# Side-chain replacements in an antibody Fv modelled against ThiS

The target was ThiS, a small bacterial sulfur-carrier protein of thiamine biosynthesis. The site centred on a helix and the loop following it, flanked by residues from neighbouring strands. All structures and outcomes described here were computed, and none was measured in an experiment.

Target sequence: MNLIINGENREIIHSSTVLELLQELSLNPEITIVERNLEIVGKELYGNEPIAAGDAIEIIRFMGGG

Starting Fv: VH: QVQLQQSGGGLVQPGGSMKIFCAASGFSFSNTIMDWVRQSPEKGLEWVAEIESFLSDYETYYAESVKGRFTITRDDSKSRMSLQMNSLRAEDTGIYYCSGQLRFILYWGQGTTVTVSS VL: DIQLTQTPLSLPVSLGDQASISCRSSQSLQLLFGINLLHWYLQKPGQSPKLLIYKASKRESGVPDRFSGSGSGTDFTLKISSVEAEDLGVYFCSQSISFFTFGGGTKLEIK

Computed backbone of the complex, before any changes:
């Protein structure tokens, strides 16, 4: 499916949830904040929050110390 | 299928320089964090360098043993990664693997040998 | 840095034996949702490492079910229920929490 990730259209192949998206991109969910369609997704919801084609996803990473 | 094809390598004298290359196919290179890992009999497998994807503005990270001497770069339009190695030392001798992170897992190229010897 | 300690360093076996390899981490490798970023690779002579087990317990596609991984947090185990000749080589554990570190390897060889 195609998503808009940080303002760019990107093809995502193996994901149906926010958690799976972070895993596909090799992003650590503990230091990553996700906004889906202008709403922050709570970290506890990553495993169950669905993603759909055309969703606008904003990904913010905390890179403290590394 | 993921393919990482490496080139470059060979014999170089201490203090010399060398550039090694990795060409990628079969996955979304621009979405992928890329790494170099080396292997020697003395130290085993040792992570060397990483270059982030566009999600982290192509930020680079280096193992302390190579910082200031090695430079990792990428060209997403050519699906290519490079490692420039300067001021080479005998302890840099080893097999260098190009690696891509797919779902936190390293997928490895065939390896290229760098030998630093007088 | 996260240090990984593998034991044993060498594991001589007869074909058909069970084999067990341990990997211990200096820090927890467990993330949210019980995800453990500890992976097992097999390197056969003259080859690059190949993934066997990812996220502690999941087999990569094409890996026989005689391979199993277990553990969480800091203590992890790879087991081979009945060793075959194609299983010989060096086994490495690796963490992917903070960049990468690797265990020192376990050479599985015929005694």
């Amino acid at each position: 499916m195609n998503l808009i990730i940080n303002g760019e259209n990107r093809e995502i192949i193996h994901s149906s949830t926010v958690l799976e998206l972070l895993q596909e991109l090799s992003l650590n969910p503990e230091i990553t904040i996700v906004e889906r369609n202008l709403e922050i997704v709570g970290k506890e919801l990553y495993g169950n929050e669905p993603i759909a084609a055309g969703d606008a996803i904003e990904i913010i990473r905390f890179m403290g110390g590394g | 299928q993921v393919q990482l094809q490496q080139s470059g390598g060979g014999l170089v004298q201490p203090g010399g320089s060398m550039k090694i290359f990795c060409a990628a196919s079969g996955f979304s290179f621009s979405n992928t964090i890329m790494d170099w890992v080396r292997q020697s009999p003395e130290k085993g497998l040792e992570w060397v360098a990483e270059i982030e994807s566009f999600l982290s503005d192509y930020e680079t990270y280096y193992a302390e043993s190579v910082k200031g001497r090695f430079t990792i770069t990428r060209d997403d339009s050519k699906s290519r990664m490079s490692l420039q190695m300067n001021s080479l030392r005998a302890e840099d001798t080893g097999i260098y693997y190009c690696s891509g992170q797919l779902r936190f897992i390293l997928y490895w190229g065939q390896g290229t040998t760098v030998t630093v010897s007088s | 840095d996260i240090q990984l300690t593998q034991t044993p360093l060498s594991l001589p076996v007869s074909l058909g034996d069970q084999a067990s390899i341990s990997c211990r981490s200096s820090q927890s490798l467990q993330l949210l949702f019980g995800i453990n970023l500890l992976h097992w690779y097999l390197q056969k002579p003259g080859q690059s490492p190949k993934l066997l087990i990812y996220k502690a317990s999941k087999r990569e596609s094409g890996v026989p079910d005689r391979f199993s991984g277990s553990g969480s947090g800091t203590d992890f185990t790879l087991k081979i229920s009945s060793v075959e000749a194609e299983d010989l080589g060096v086994y490495f554990c690796s963490q992917s929490i903070s960049f990468f570190t690797f265990g020192g390897g376990t050479k599985l060889e015929i005694k």

HC and LC denote the heavy and light chains, each numbered sequentially, and residues without a chain label belong to ThiS. In the starting model, CDR-H3 lay along Gln23 and Ser26 to Asn28, CDR-H1 and CDR-H2 faced Arg10, Leu25 and Arg61, and CDR-L1 reached Leu19, Glu30 and Tyr46. Each variant was made from, and compared with, the working design, meaning the best one up to that point.

## 1. HC Ser30, Phe54 and Ser56

HC Ser30→Asp, HC Phe54→Arg and HC Ser56→Ala weakened predicted binding. The serines had hydrogen-bonded to Arg10 and Arg61, respectively, and the phenylalanine had rested against Arg10. The variant could not be placed reliably, but a positive charge beside Arg10 and the loss of the hydroxyl facing Arg61 were plausible costs.

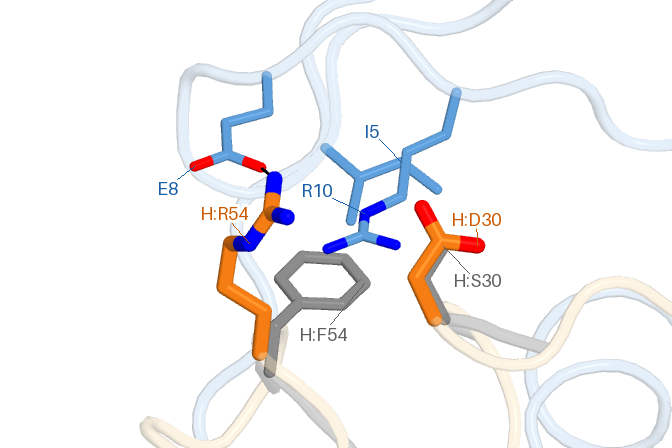
HC Phe54→Arg and HC Ser30→Asp near Ile5, Glu8 and Arg10, with old side chains gray, new ones orange and target residues blue. The close-ups each come from a single predicted structure, whose polar contacts are dashed; some don't hold up in repeat predictions, and the text doesn't count them.

## 2. HC Ser30 and Phe104, LC Leu31

With HC Ser30→Ala, HC Phe104→Tyr and LC Leu31→Phe, predicted binding was much weaker. HC Phe104 had nestled among Gln23, Ser26, Leu27 and Asn28, and LC Leu31 against Asn28 and Glu30. No dependable complex emerged. Larger side chains may have crowded this loop, and alanine could not supply the serine's hydrogen bond to Arg10.

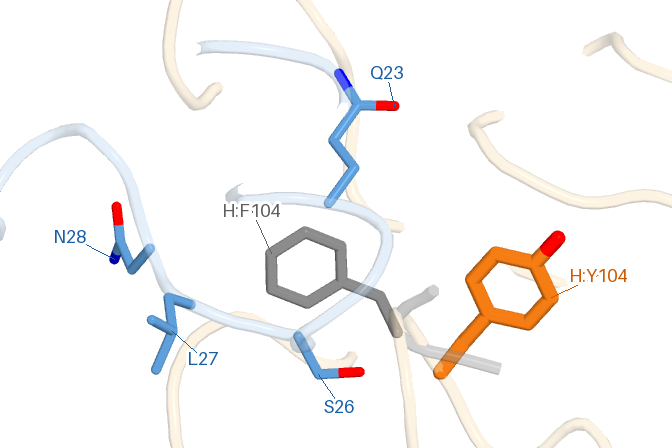
HC Phe104→Tyr with Gln23, Ser26, Leu27 and Asn28, overlaid on the earlier design's pose.

## 3. HC Leu102 and Arg103, LC Phe33

HC Leu102→Asp, HC Arg103→Met and LC Phe33→Leu made predicted binding far weaker. HC Leu102 had only grazed Ser26 and HC Arg103 had lain against Gln23, whereas LC Phe33 had spanned Leu19, Glu44, Tyr46 and Gly47. The new arrangement was uncertain, although leucine would probably cover that patch less fully than a ring.

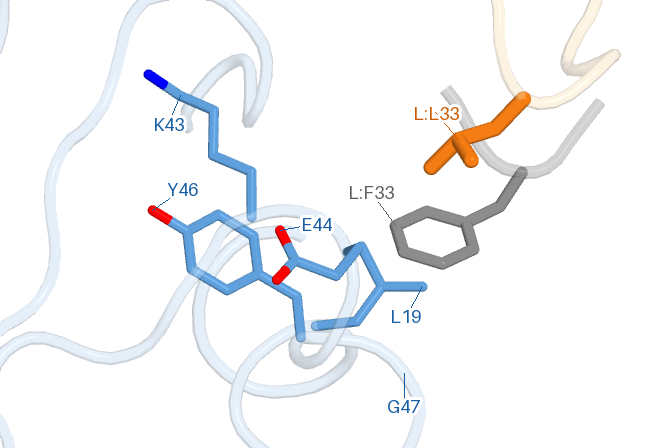
LC Phe33→Leu with Leu19, Lys43, Glu44, Tyr46 and Gly47, superposed on the earlier pose.

## 4. HC Arg103 and Phe104, LC Leu31

The combination of HC Arg103→Tyr, HC Phe104→His and LC Leu31→Arg gave much weaker predicted binding. Both original HC residues had hydrogen-bonded to Ser26 through their backbones. The variant's position was unresolved, so the suggestion that polar side chains suited the surface around Asn28 poorly remained an inference.

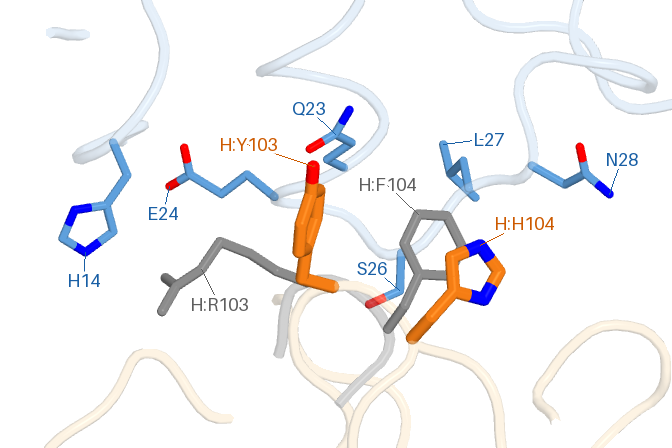
HC Arg103→Tyr and HC Phe104→His near Gln23, Ser26 and Asn28, placed on the earlier pose.

## 5. HC Phe54 and Phe104, LC Ile35

After HC Phe54→Glu, HC Phe104→Met and LC Ile35→Tyr, predicted binding fell sharply, and no trustworthy placement was found. The replacements removed the rings lying against Arg10 and Leu27 and enlarged the side chain touching Leu19. Any attraction between the glutamate and Arg10 apparently failed to compensate.

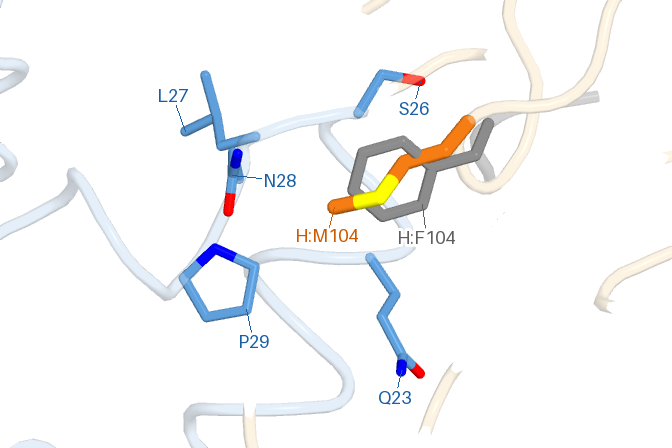
HC Phe104→Met beside Gln23 and Ser26 to Pro29.

## 6. HC Asn31 and Ser56

HC Asn31→Leu with HC Ser56→Thr yielded weaker predicted binding. The asparagine had contacted Leu25, and the serine had hydrogen-bonded to Arg61. Leucine would seem to suit a nonpolar neighbour and threonine retains a hydroxyl, so with the variant's geometry in doubt, the contacts did not explain the result.

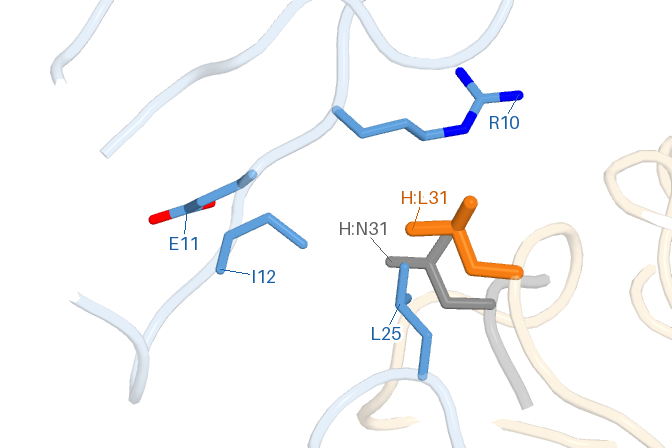
HC Asn31→Leu near Arg10, Glu11, Ile12 and Leu25.

## 7. HC Asn31, LC Ile35

HC Asn31→Leu with LC Ile35→Trp left predicted binding essentially unchanged. The leucine reached Arg10 as well as Leu25, and the tryptophan extended from Leu19 to Gln23 and Pro29. Nearby contacts shifted, perhaps offsetting these gains: HC Leu55 exchanged Leu25 for Asn6, and LC Phe33 exchanged Glu44 for Pro29. The starting Fv remained the working design.

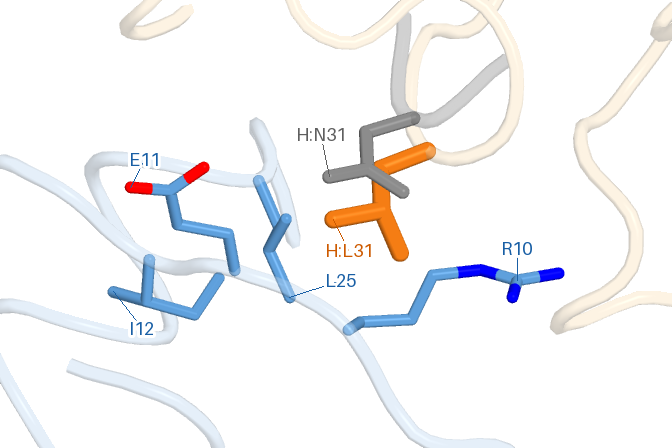
HC Asn31→Leu with Arg10 to Ile12 and Leu25.

## 8. HC Ile33, LC Leu31 and Leu32

Predicted binding was weaker with HC Ile33→Gln, LC Leu31→Glu and LC Leu32→Phe. HC Ile33 had merely brushed Leu25 and Ser26, while both leucines had contacted Glu30, LC Leu32 also through a backbone hydrogen bond. Repulsion between the new glutamate and Glu30 was possible, but the model was too uncertain to show it.

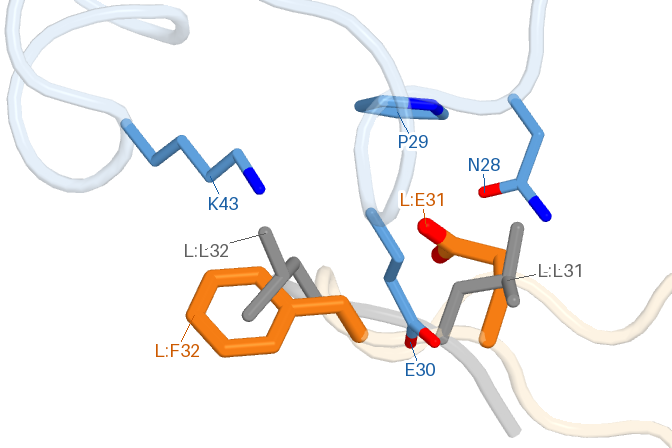
LC Leu32→Phe and LC Leu31→Glu near Asn28, Pro29, Glu30 and Lys43.

## 9. HC Arg103 and Phe104, LC Leu31

HC Arg103→Tyr, HC Phe104→Met and LC Leu31→Met greatly weakened predicted binding, with no credible docking arrangement. The original residues had covered the stretch from Gln23 to Glu30. Because both methionines preserved nonpolar character, shape may also have mattered there, although the tyrosine could equally have been responsible.

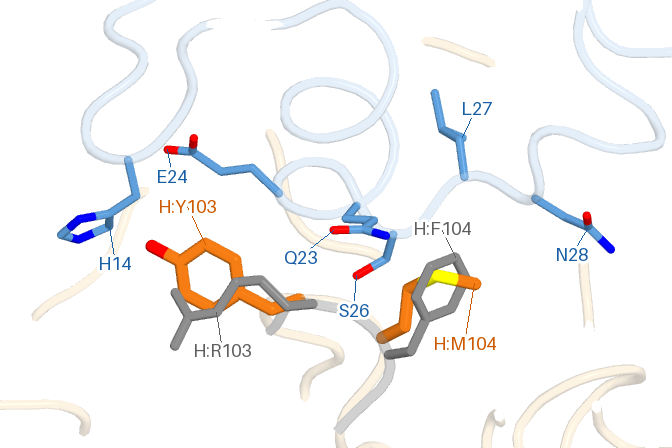
HC Phe104→Met and HC Arg103→Tyr near Gln23, Glu24 and Ser26 to Asn28.

## 10. HC Asn31, Phe54 and Arg103

HC Asn31→Leu, HC Phe54→Tyr and HC Arg103→Asn made predicted binding much stronger. The leucine again bridged Arg10 and Leu25. The tyrosine kept a ring against Arg10, reached Glu8 and hydrogen-bonded to the Ile5 backbone, an interaction unavailable to a phenylalanine side chain. The asparagine gave up packing against Gln23 but preserved the backbone bond to Ser26.

Elsewhere, HC Glu50 and HC Tyr61 engaged the target's C-terminal glycines, while LC Ile35 lost contact with Leu19. The tyrosine's new bond was a plausible contributor, but no replacement was tested alone. All three entered the working design.

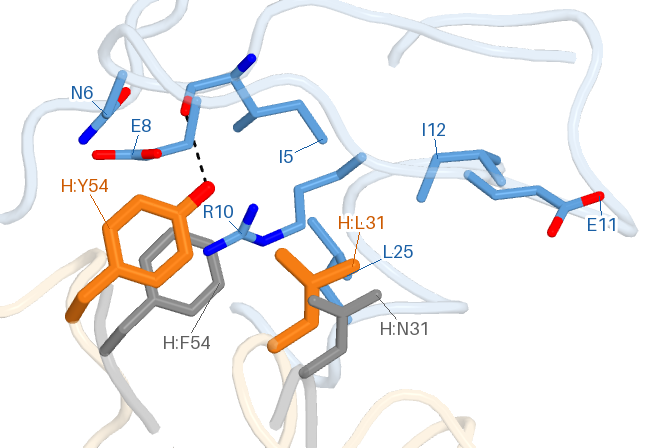
HC Asn31→Leu and HC Phe54→Tyr near Ile5, Glu8, Arg10 and Leu25.

## 11. HC Ser56, LC Ile97

HC Ser56→Thr and LC Ile97→Leu strengthened predicted binding. Threonine packed against Arg61 where serine had formed a hydrogen bond, and the leucine stayed peripheral, near Asn28 and Gly66. HC Leu55 regained Leu25, HC Asn103 bonded backbone to backbone with Gln23, and HC Tyr61 bonded to the Gly65 backbone, although LC Leu31 left Asn28.

Both replacements were retained. The threonine had also appeared in variant 6, so its value probably depended on the accompanying residues.

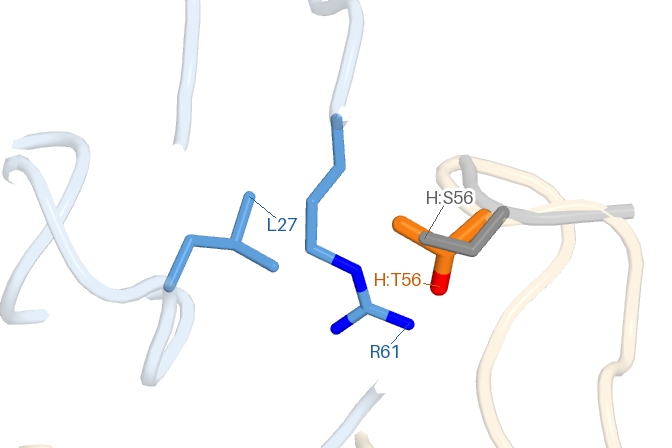
HC Ser56→Thr with Leu27 and Arg61.

## 12. HC Ser28, Leu31 and Glu52

HC Ser28→Arg, HC Leu31→Tyr and HC Glu52→Lys produced far weaker predicted binding. The arginine remained at the fringe of Arg10, and the tyrosine kept the leucine's contacts while adding a hydrogen bond to Arg10. The lysine, however, replaced a salt bridge to Arg61 with a close pairing of positive charges, the likeliest cause. The backbone bond between HC Asn103 and Gln23 also disappeared.

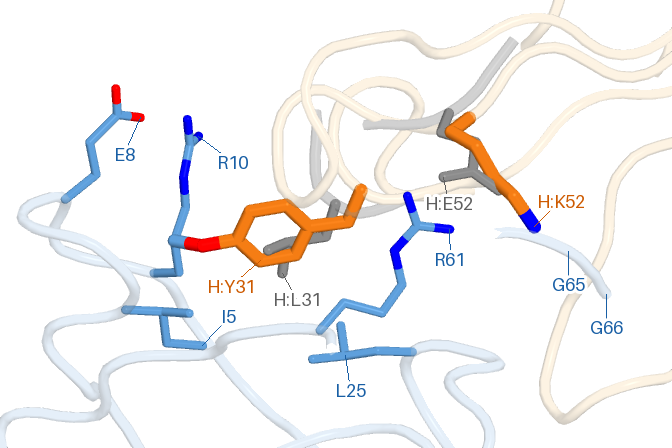
HC Leu31→Tyr and HC Glu52→Lys near Arg10, Leu25 and Arg61.

## 13. HC Ile105, LC Ile35 and Phe99

With HC Ile105→Gly, LC Ile35→Trp and LC Phe99→Pro, predicted binding became stronger. The broad tryptophan ring added Pro29 to the Leu19 and Gln23 contacts that isoleucine was by then making. HC position 105 had no persistent target contact before or after, and the proline abandoned the phenylalanine's contacts with Gly65 and Gly66.

Other bonds to that tail were lost, while HC Tyr54 reached Asn6, HC Leu102 reached Glu24 and HC Asn103 added a hydrogen bond to Gln23. Closer seating on the helix may have outweighed release of the tail. All three replacements were carried forward.

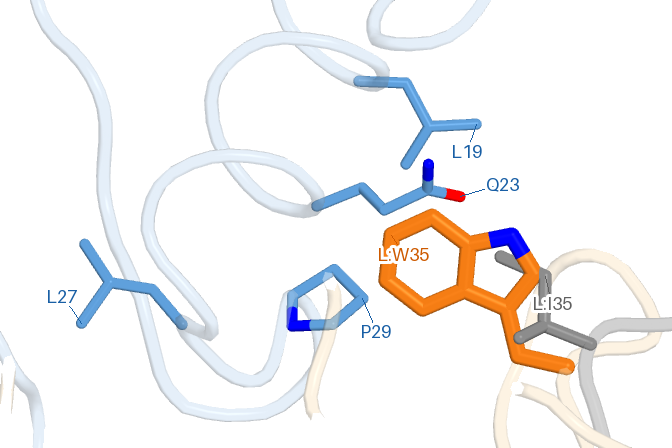
LC Ile35→Trp with Leu19, Gln23, Leu27 and Pro29.

## 14. HC Glu52 and Asn103

HC Glu52→Arg and HC Asn103→Asp caused a large drop in predicted binding. The glutamate had paired with Arg61, and the asparagine had hydrogen-bonded to Gln23 and Ser26. No reliable complex was obtained, but arginine would be expected to repel Arg61, and aspartate lacks asparagine's side-chain hydrogen-bond donor.

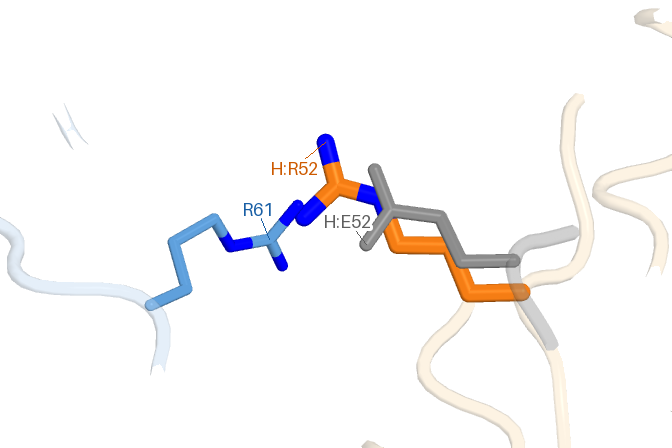
HC Glu52→Arg beside Arg61, overlaid on the earlier pose.

## 15. HC Ser30, LC Leu31

Predicted binding was much weaker after HC Ser30→Gly and LC Leu31→Phe. Glycine lost the hydrogen bond to Arg10, and the phenylalanine contacted Asn28 and Pro29 instead of Asn28 and Glu30. LC Leu32 also lost its backbone bond to Glu30 and LC Phe33 left Tyr46, suggesting that CDR-L1 had been displaced.

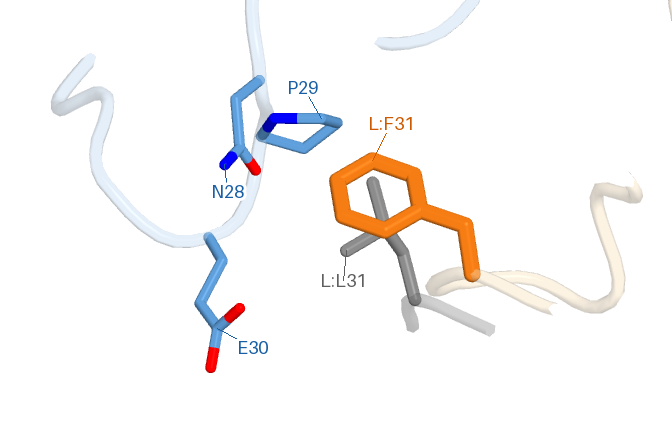
LC Leu31→Phe beside Asn28, Pro29 and Glu30.

## 16. HC Leu31 and Phe104, LC Tyr54

HC Leu31→Ile, HC Phe104→Trp and LC Tyr54→Thr left predicted binding far weaker, and the placement doubtful. The leucine had bridged Arg10 and Leu25, while the framework tyrosine had only skirted Gln23. Tryptophan may have fitted poorly in the space that phenylalanine occupied among Gln23, Ser26 and Leu27.

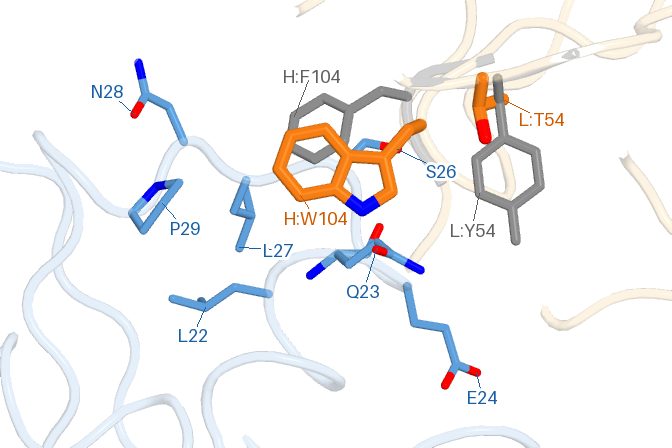
HC Phe104→Trp and LC Tyr54→Thr near Leu22 to Glu24 and Ser26 to Pro29, superposed on the earlier pose.

## The final design and what the predictions favored

Variant 13 was the best overall, with a confidently modelled interface and much stronger predicted binding than the starting Fv. It carried HC Asn31→Leu, Phe54→Tyr, Ser56→Thr, Arg103→Asn and Ile105→Gly, and LC Ile35→Trp, Ile97→Leu and Phe99→Pro.

Final Fv: VH: QVQLQQSGGGLVQPGGSMKIFCAASGFSFSLTIMDWVRQSPEKGLEWVAEIESYLTDYETYYAESVKGRFTITRDDSKSRMSLQMNSLRAEDTGIYYCSGQLNFGLYWGQGTTVTVSS VL: DIQLTQTPLSLPVSLGDQASISCRSSQSLQLLFGWNLLHWYLQKPGQSPKLLIYKASKRESGVPDRFSGSGSGTDFTLKISSVEAEDLGVYFCSQSLSPFTFGGGTKLEIK

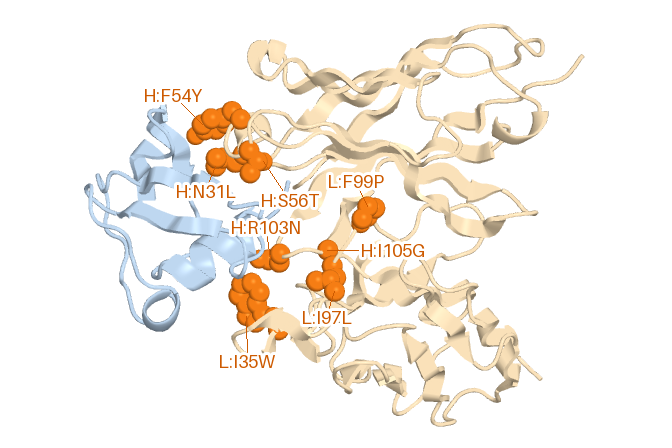
The final complex, with ThiS pale blue, the Fv pale orange and side chains differing from the start as orange spheres.

Because replacements always came in groups, preferences at individual positions were inferred. At the helix and its following loop, the predictions favored phenylalanine at HC 104 and a compact, neutral amide at HC 103, both with backbone bonds to Ser26. They also favored leucines at LC 31 and 32 against Glu30, and aromatic rings at LC 33 and 35 over Leu19 and Pro29.

Around Arg10, they favored a serine hydroxyl at HC 30, leucine at HC 31 reaching Leu25, and tyrosine at HC 54 bonding to the Ile5 backbone. Arg61 was best matched by glutamate at HC 52, with threonine at HC 56 alongside. Contacts with the glycine tail appeared dispensable.

The changes to avoid were a positive charge at HC 52, a charged residue in place of the ring at HC 54, and replacement of HC Ser30, HC Phe104 or LC Leu31. Every variant containing one of these had weaker predicted binding.